User: The target is a type II toxin-antitoxin system RelE/ParE family toxin from Actinomycetota: MQTFISVKYEVKFTGGALRDLDALPSAIAWAVLAFCDGPLAENSKRVGKALRNQLNGLHSARRGESRIIYRVDETVVTVDVVRIRHRAQAYQGKA

The starting minibinder is: MSLSLRIVALEKNPDSGAMIFSAEDENGNEVYAVLSYEGFEVVRDPEDLPPADRNKPIRITISPSIFKVAKRIWKKEFRKQGYPVKDD

This is the structural model for those sequences.
Amino acid sequence: MQTFISVKYEVKFTGGALRDLDALPSAIAWAVLAFCDGPLAENSKRVGKALRNQLNGLHSARRGESRIIYRVDETVVTVDVVRIRHRAQAYQGKA
Amino acid sequence: MSLSLRIVALEKNPDSGAMIFSAEDENGNEVYAVLSYEGFEVVRDPEDLPPADRNKPIRITISPSIFKVAKRIWKKEFRKQGYPVKDD
């Protein structure tokens, strides 16, 4: 197999985010991962919004019926995905 | 004894949107898993892949961290389909 790496933000997943992915149907999990590998990695601040108050320092982006909660570290050029909430599992109101 | 699979590659077909996972069984034989808008499918023969996925793949860069998570999702789905998958 041959791969190559372009310059963009490195996306990492916390244990919580991995468990959230495990709970999703596979097609949705793939859609979220494709979003993380593409739009999120390429422009993390444009595809989502900064959160406030007790969630300060986090961002939220929407992909279909999933909401991705993440932290951006521009110093080390990384995005750390903290939680993934699906609309049916994440109280439906916030899409 | 159950067949164990080890994931070796993830490729995305930009034309069809399909995600194709390559894995190896215990004997080193390749197995392909395809996820598309039509669903999840496992094939052992590359000629059973949809024509768009056989002849026009454009490889995209997969970061190591993304590849690791892709393997996790793939392993879970493969096990759900009844194929035991070897841990890395």

Where do they meet?

Model: The site spans the target's V11 to F13 strand and helical residues from L18 to D37. The binder's helix lays I66 and V69 against target F13 and L33, while its strands bring M19, F21 and L35 to target W30. All structures and binding outcomes here are computed, with no experiment behind them.

User: With that design as the reference, what do S4P, D53A and I60Q do?

Model: They are predicted to boost binding, so this candidate becomes the reference. None of these loop positions contacts the target steadily, before or after. The pose shifts and binder Y37 reaches target W30, suggesting an indirect effect.

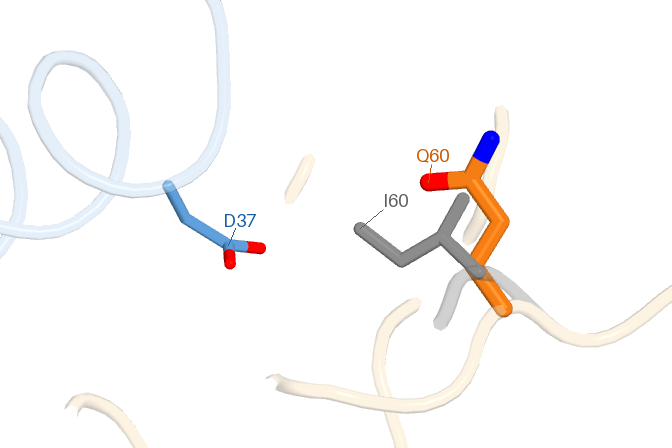
I60Q near target D37, with the old side chain gray, the new one orange and the target blue. Only one of the repeated predictions is pictured each time, with dashes for its possible hydrogen bonds; the text counts only contacts that most of the models share.

User: What about E77M?

Model: It is predicted to diminish binding. Methionine still touches target S26 from the helix but cannot replace glutamate's hydrogen bond, a likely cost. Binder G17 and Y37 also lose target W30, and binder L35 loses target S26.

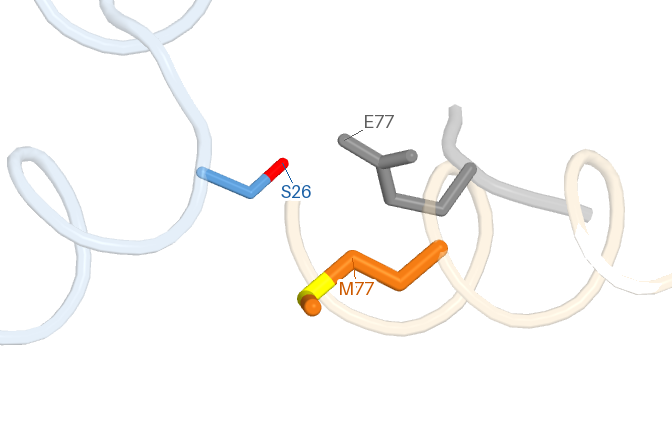
E77M beside target S26.

User: And S36L, F40H and S65V?

Model: The reference stays, as these are predicted to diminish binding. In the helix, valine trades serine's hydrogen bond to the target V11 backbone for nonpolar contact with target F13. Loop position 36 and strand position 40 lose their faint contacts, so the cause may be shared.

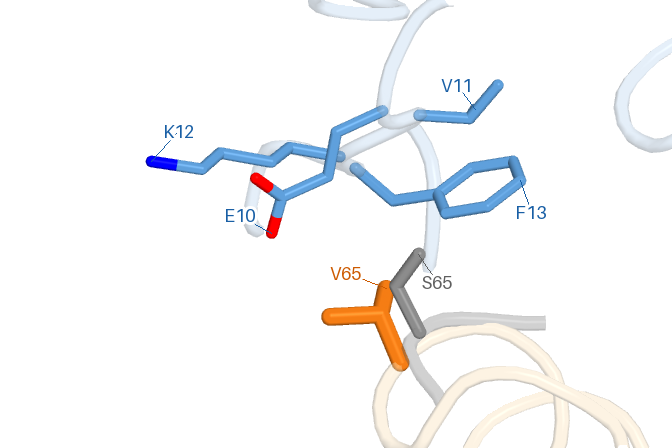
S65V with target E10, V11, K12 and F13.

User: How do S36A, Y37W and F40L fare?

Model: This set is predicted to diminish binding. Binder Y37 rests against target W30, whereas tryptophan only grazes target A27, perhaps because the larger ring fits poorly in that loop. The new A36 and L40 make no steady contact.

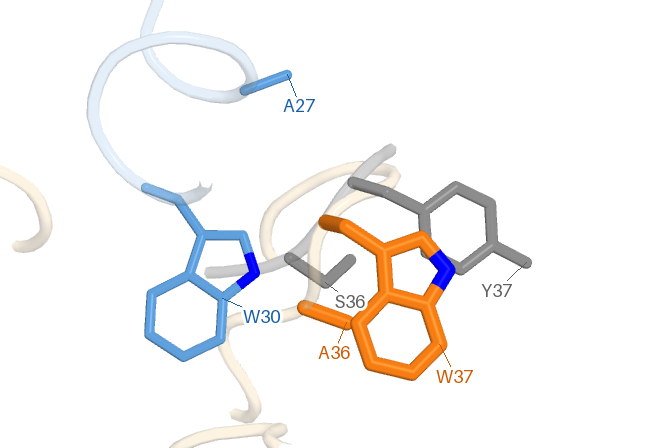
Y37W and S36A near target A27 and W30.

User: Suppose we take F40I, I62G and K76R.

Model: Together they are predicted to diminish binding. Arginine keeps lysine's hydrogen bond to the target D22 backbone and adds bonds to target L24 and S26. However, glycine loses a light loop contact with target D37, I40 only brushes the target, and binder G17, L35 and Y37 lose contacts. Those losses may outweigh the new bonds.

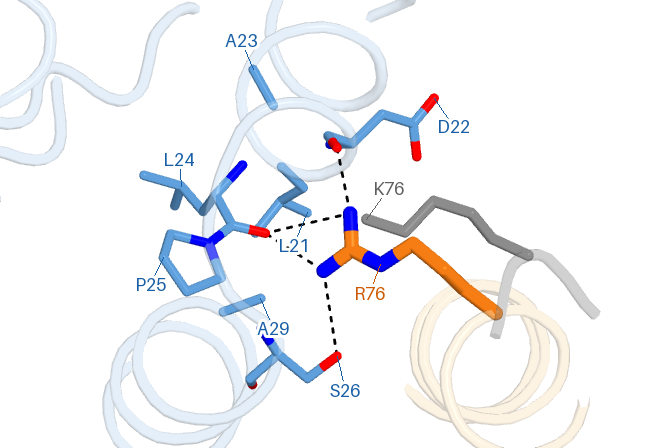
K76R with target D22, L24 and S26.

User: What happens with I62L, I66E and R72Y?

Model: They are predicted to diminish binding sharply, and no reliable pose emerges. Glutamate would put a negative charge where binder I66 meets target F13, C36 and the acidic D37. Tyrosine cannot keep binder R72's salt bridge to target D22. Either could plausibly be costly.

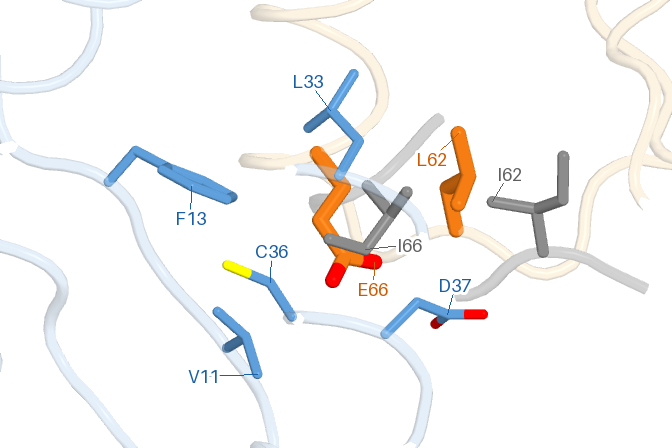
I66E and I62L with target V11, F13, L33, C36 and D37.

User: How about G39V, F40L and S65F?

Model: This candidate is predicted to diminish binding. Phenylalanine lies against target E10 and K12 but lacks serine's hydroxyl for bonding to target V11. The pose shifts, binder L40 meets target W30, and binder G17 and Y37 leave it. Valine loses the faint contacts of loop residue G39.

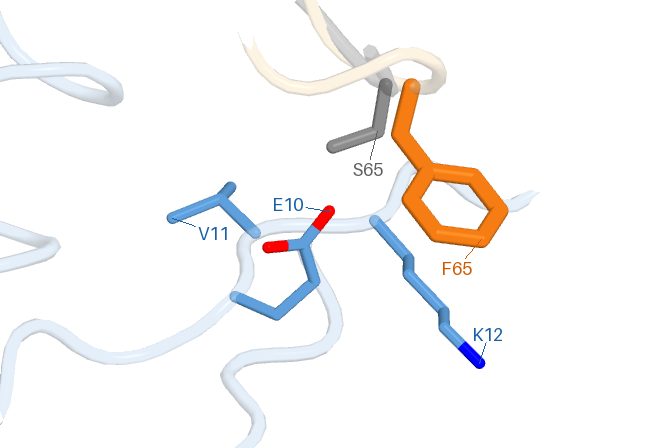
S65F with target E10, V11 and K12.

User: And V69M, K76H and E77T?

Model: These helix changes are predicted to diminish binding severely, leaving no trustworthy model of the complex. Methionine may crowd valine's place among target F13, L18 and L33. The shorter histidine and threonine may not reach the reference's hydrogen-bond partners, target D22 and S26.

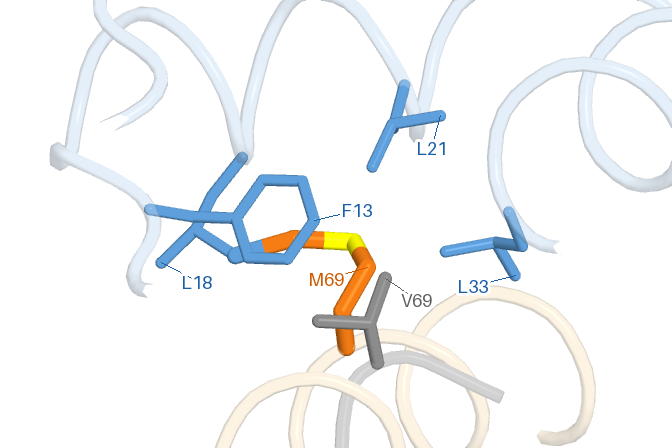
V69M among target F13, L18, L21 and L33.

User: What comes of V31G, Q60L and V69A?

Model: The combination is predicted to diminish binding. Alanine keeps target F13 and L33 but loses L18, and the pose shifts. Binder positions 31 and 60 have no steady contact, though glycine could loosen the strand at 31.

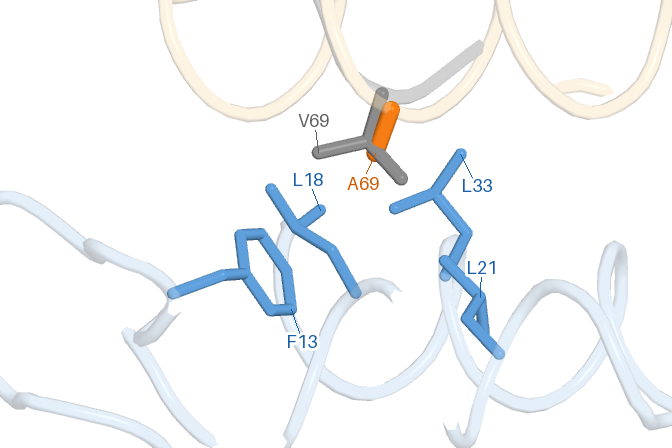
V69A with target F13, L18, L21 and L33.

User: What does M19F do?

Model: It is predicted to boost binding and is carried into the reference. Like methionine, phenylalanine reaches from the strand to target W30 and L33, and its rigid aromatic ring probably fits that greasy surface more snugly. Binder S65 also gains a hydrogen bond to target E10 and contact with target K12.

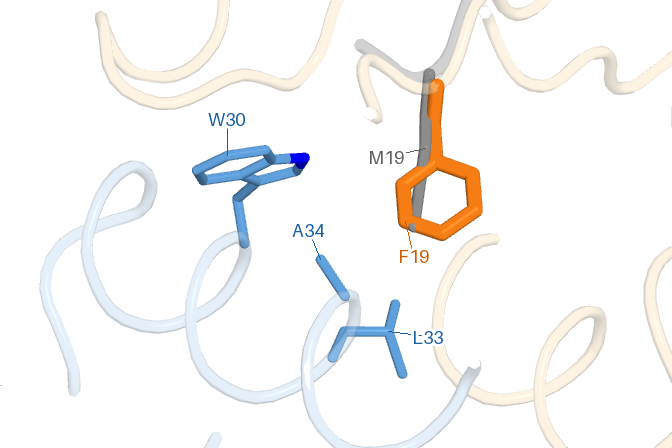
M19F with target W30, L33 and A34.

User: Now L3E, A9P and V69A?

Model: They are predicted to diminish binding greatly. Alanine retains valine's contacts with target F13 and L33, while loop position 3 and strand position 9 have none that are steady. Binder S65 slips from target K12, but the contacts hardly explain so large a drop.

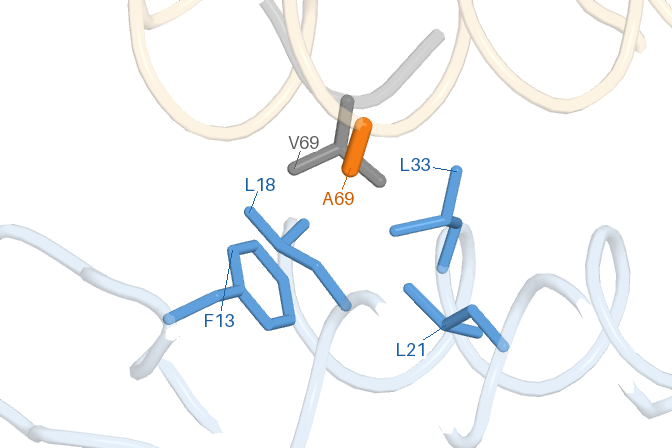
V69A near target F13, L18, L21 and L33.

User: And A9P, V69A and W74V?

Model: This trio is predicted to boost binding, and it becomes the reference. Binder A69 still touches target F13 and L33, and positions 9 and 74 have no steady contact either way. Elsewhere, binder I66 trades target L33 for V11, R72 settles against target D22 and I73 meets target A29, while S65 loses its recent gains. Removing the bulky tryptophan may let the helix seat differently, but the previous candidate also differs at position 3, so W74V is not isolated.

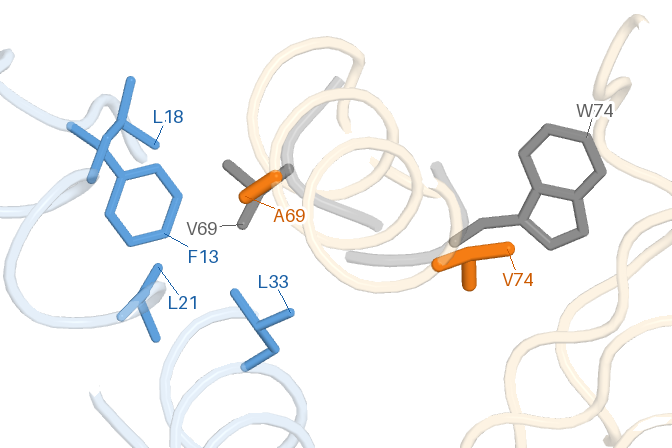
V69A and W74V with target F13, L18, L21 and L33.

User: What about F19Y, S36M and R72Y?

Model: The set is predicted to diminish binding substantially. Binder Y19 hydrogen-bonds to target D37 but gives up target L33, and M36 only skims target W30. Binder Y72 still touches target L18 and D22 without the salt bridge, which suggests that bulk cannot replace charge here.

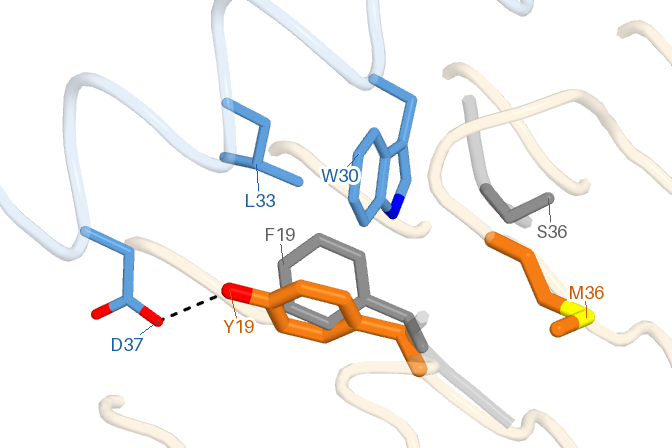
F19Y and S36M with target W30, L33 and D37.

User: How do S65M, I66R and R72Y turn out?

Model: They are predicted to diminish binding drastically, with no dependable pose. The changes remove the hydroxyl that bonds to target V11, put a charge by target F13 and remove the charge that pairs with target D22. Both charged replacements for I66 accompany R72Y, so their effects cannot be separated from it.

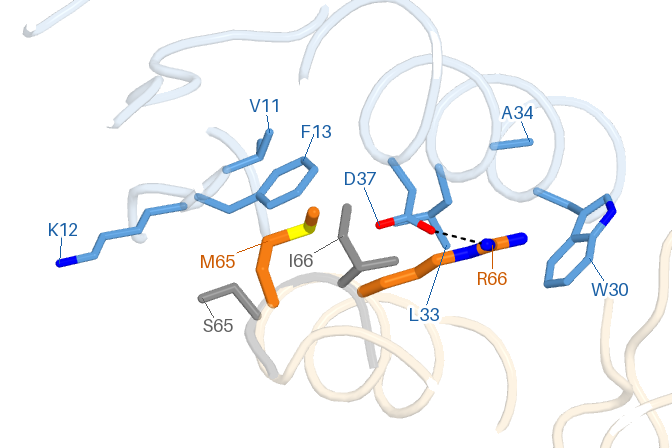
I66R and S65M with target V11, K12, F13, L33 and D37.

User: And G17D, S36E and E38L?

Model: These are predicted to diminish binding markedly. Binder D17 keeps the strand's backbone hydrogen bond to target W30 and adds side-chain contact. In the loop, E36 grazes that ring and L38 loses a faint touch on target A27. The contacts explain little, though acids beside a nonpolar ring may be unfavorable.

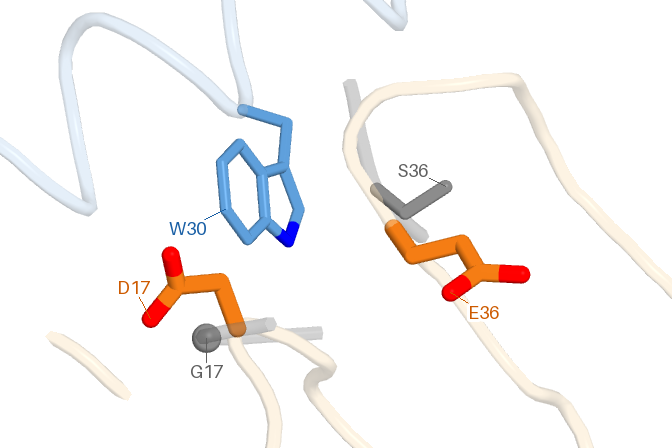
G17D and S36E beside target W30.

User: What follows from S36V, G39F and I73T?

Model: This candidate is predicted to diminish binding heavily. The smaller, more polar threonine leaves target A29 for S26 and W30, and F39 only brushes target A27. Binder V36, F40 and V74 gain contact with target W30 as G17 and Y37 lose it, apparently a poor exchange.

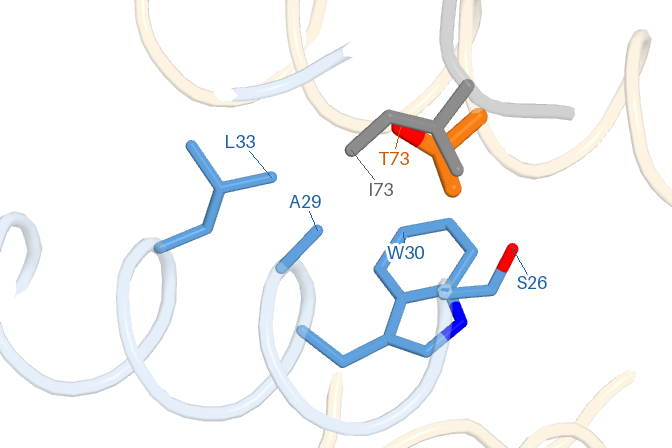
I73T with target S26, A29, W30 and L33.

User: How about F19V, L35M and G39K?

Model: They are predicted to diminish binding considerably. Valine keeps target W30 but loses L33, probably being too short. Methionine preserves leucine's contacts with target S26 and W30, lysine makes no steady contact, and binder F40 loses its backbone hydrogen bond to target S26.

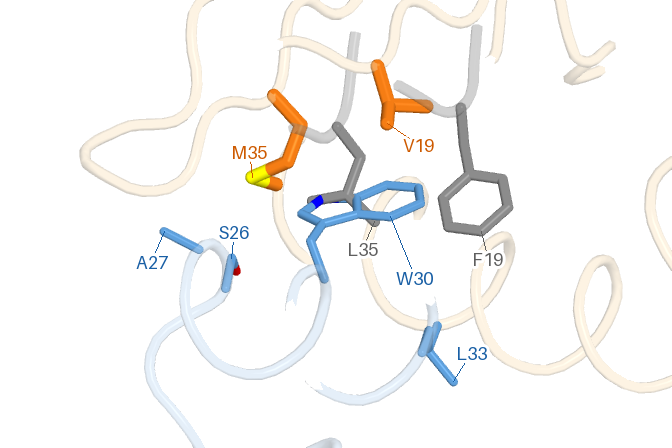
L35M and F19V with target S26, A27, W30 and L33.

User: And L3E alone?

Model: It is predicted to leave binding essentially unchanged, so the reference stays. Neither side chain at this loop position contacts the target steadily. That hints that W74V, more than L3E, separates the earlier A9P candidates, although the background differs.

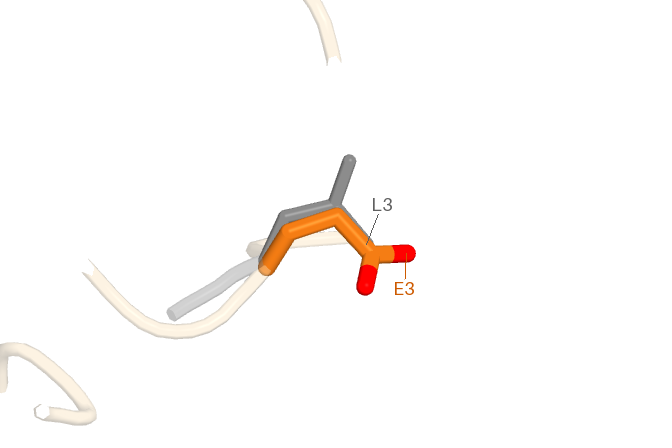
L3E, with no target residue close enough to be drawn.

User: Which design is best overall?

Model: The current reference, carrying S4P, A9P, M19F, D53A, I60Q, V69A and W74V, has a confidently modelled interface and is predicted to bind far better than the start: MSLPLRIVPLEKNPDSGAFIFSAEDENGNEVYAVLSYEGFEVVRDPEDLPPAARNKPIRQTISPSIFKAAKRIVKKEFRKQGYPVKDD

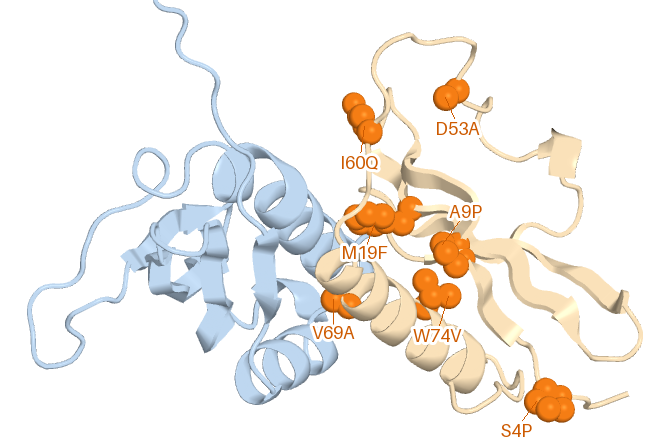
The final complex, with the target pale blue, the binder pale orange and side chains that differ from the start as orange spheres.

User: What does this target want from a binder?

Model: The predictions favor nonpolar cover for target W30 and L33, with phenylalanine at binder position 19, helped at W30 by L35, Y37 and the G17 backbone. Along the binder's helix, they favor hydrophobic I66 and a small residue at 69 against target F13, with I73 against target A29.

Polar contacts surround this core: binder S65 bonds to the target V11 backbone, R72 and K76 engage target D22, and binder K12 pairs with target D37. Target S26 meets binder E77 and the F40 backbone.

The predictions disfavor methionine at 77. Less certainly, since these changes come in groups, they disfavor charge at 66, losing the hydroxyl at 65 or the charge at 72, valine or tyrosine at 19, and larger side chains replacing G17 or G39.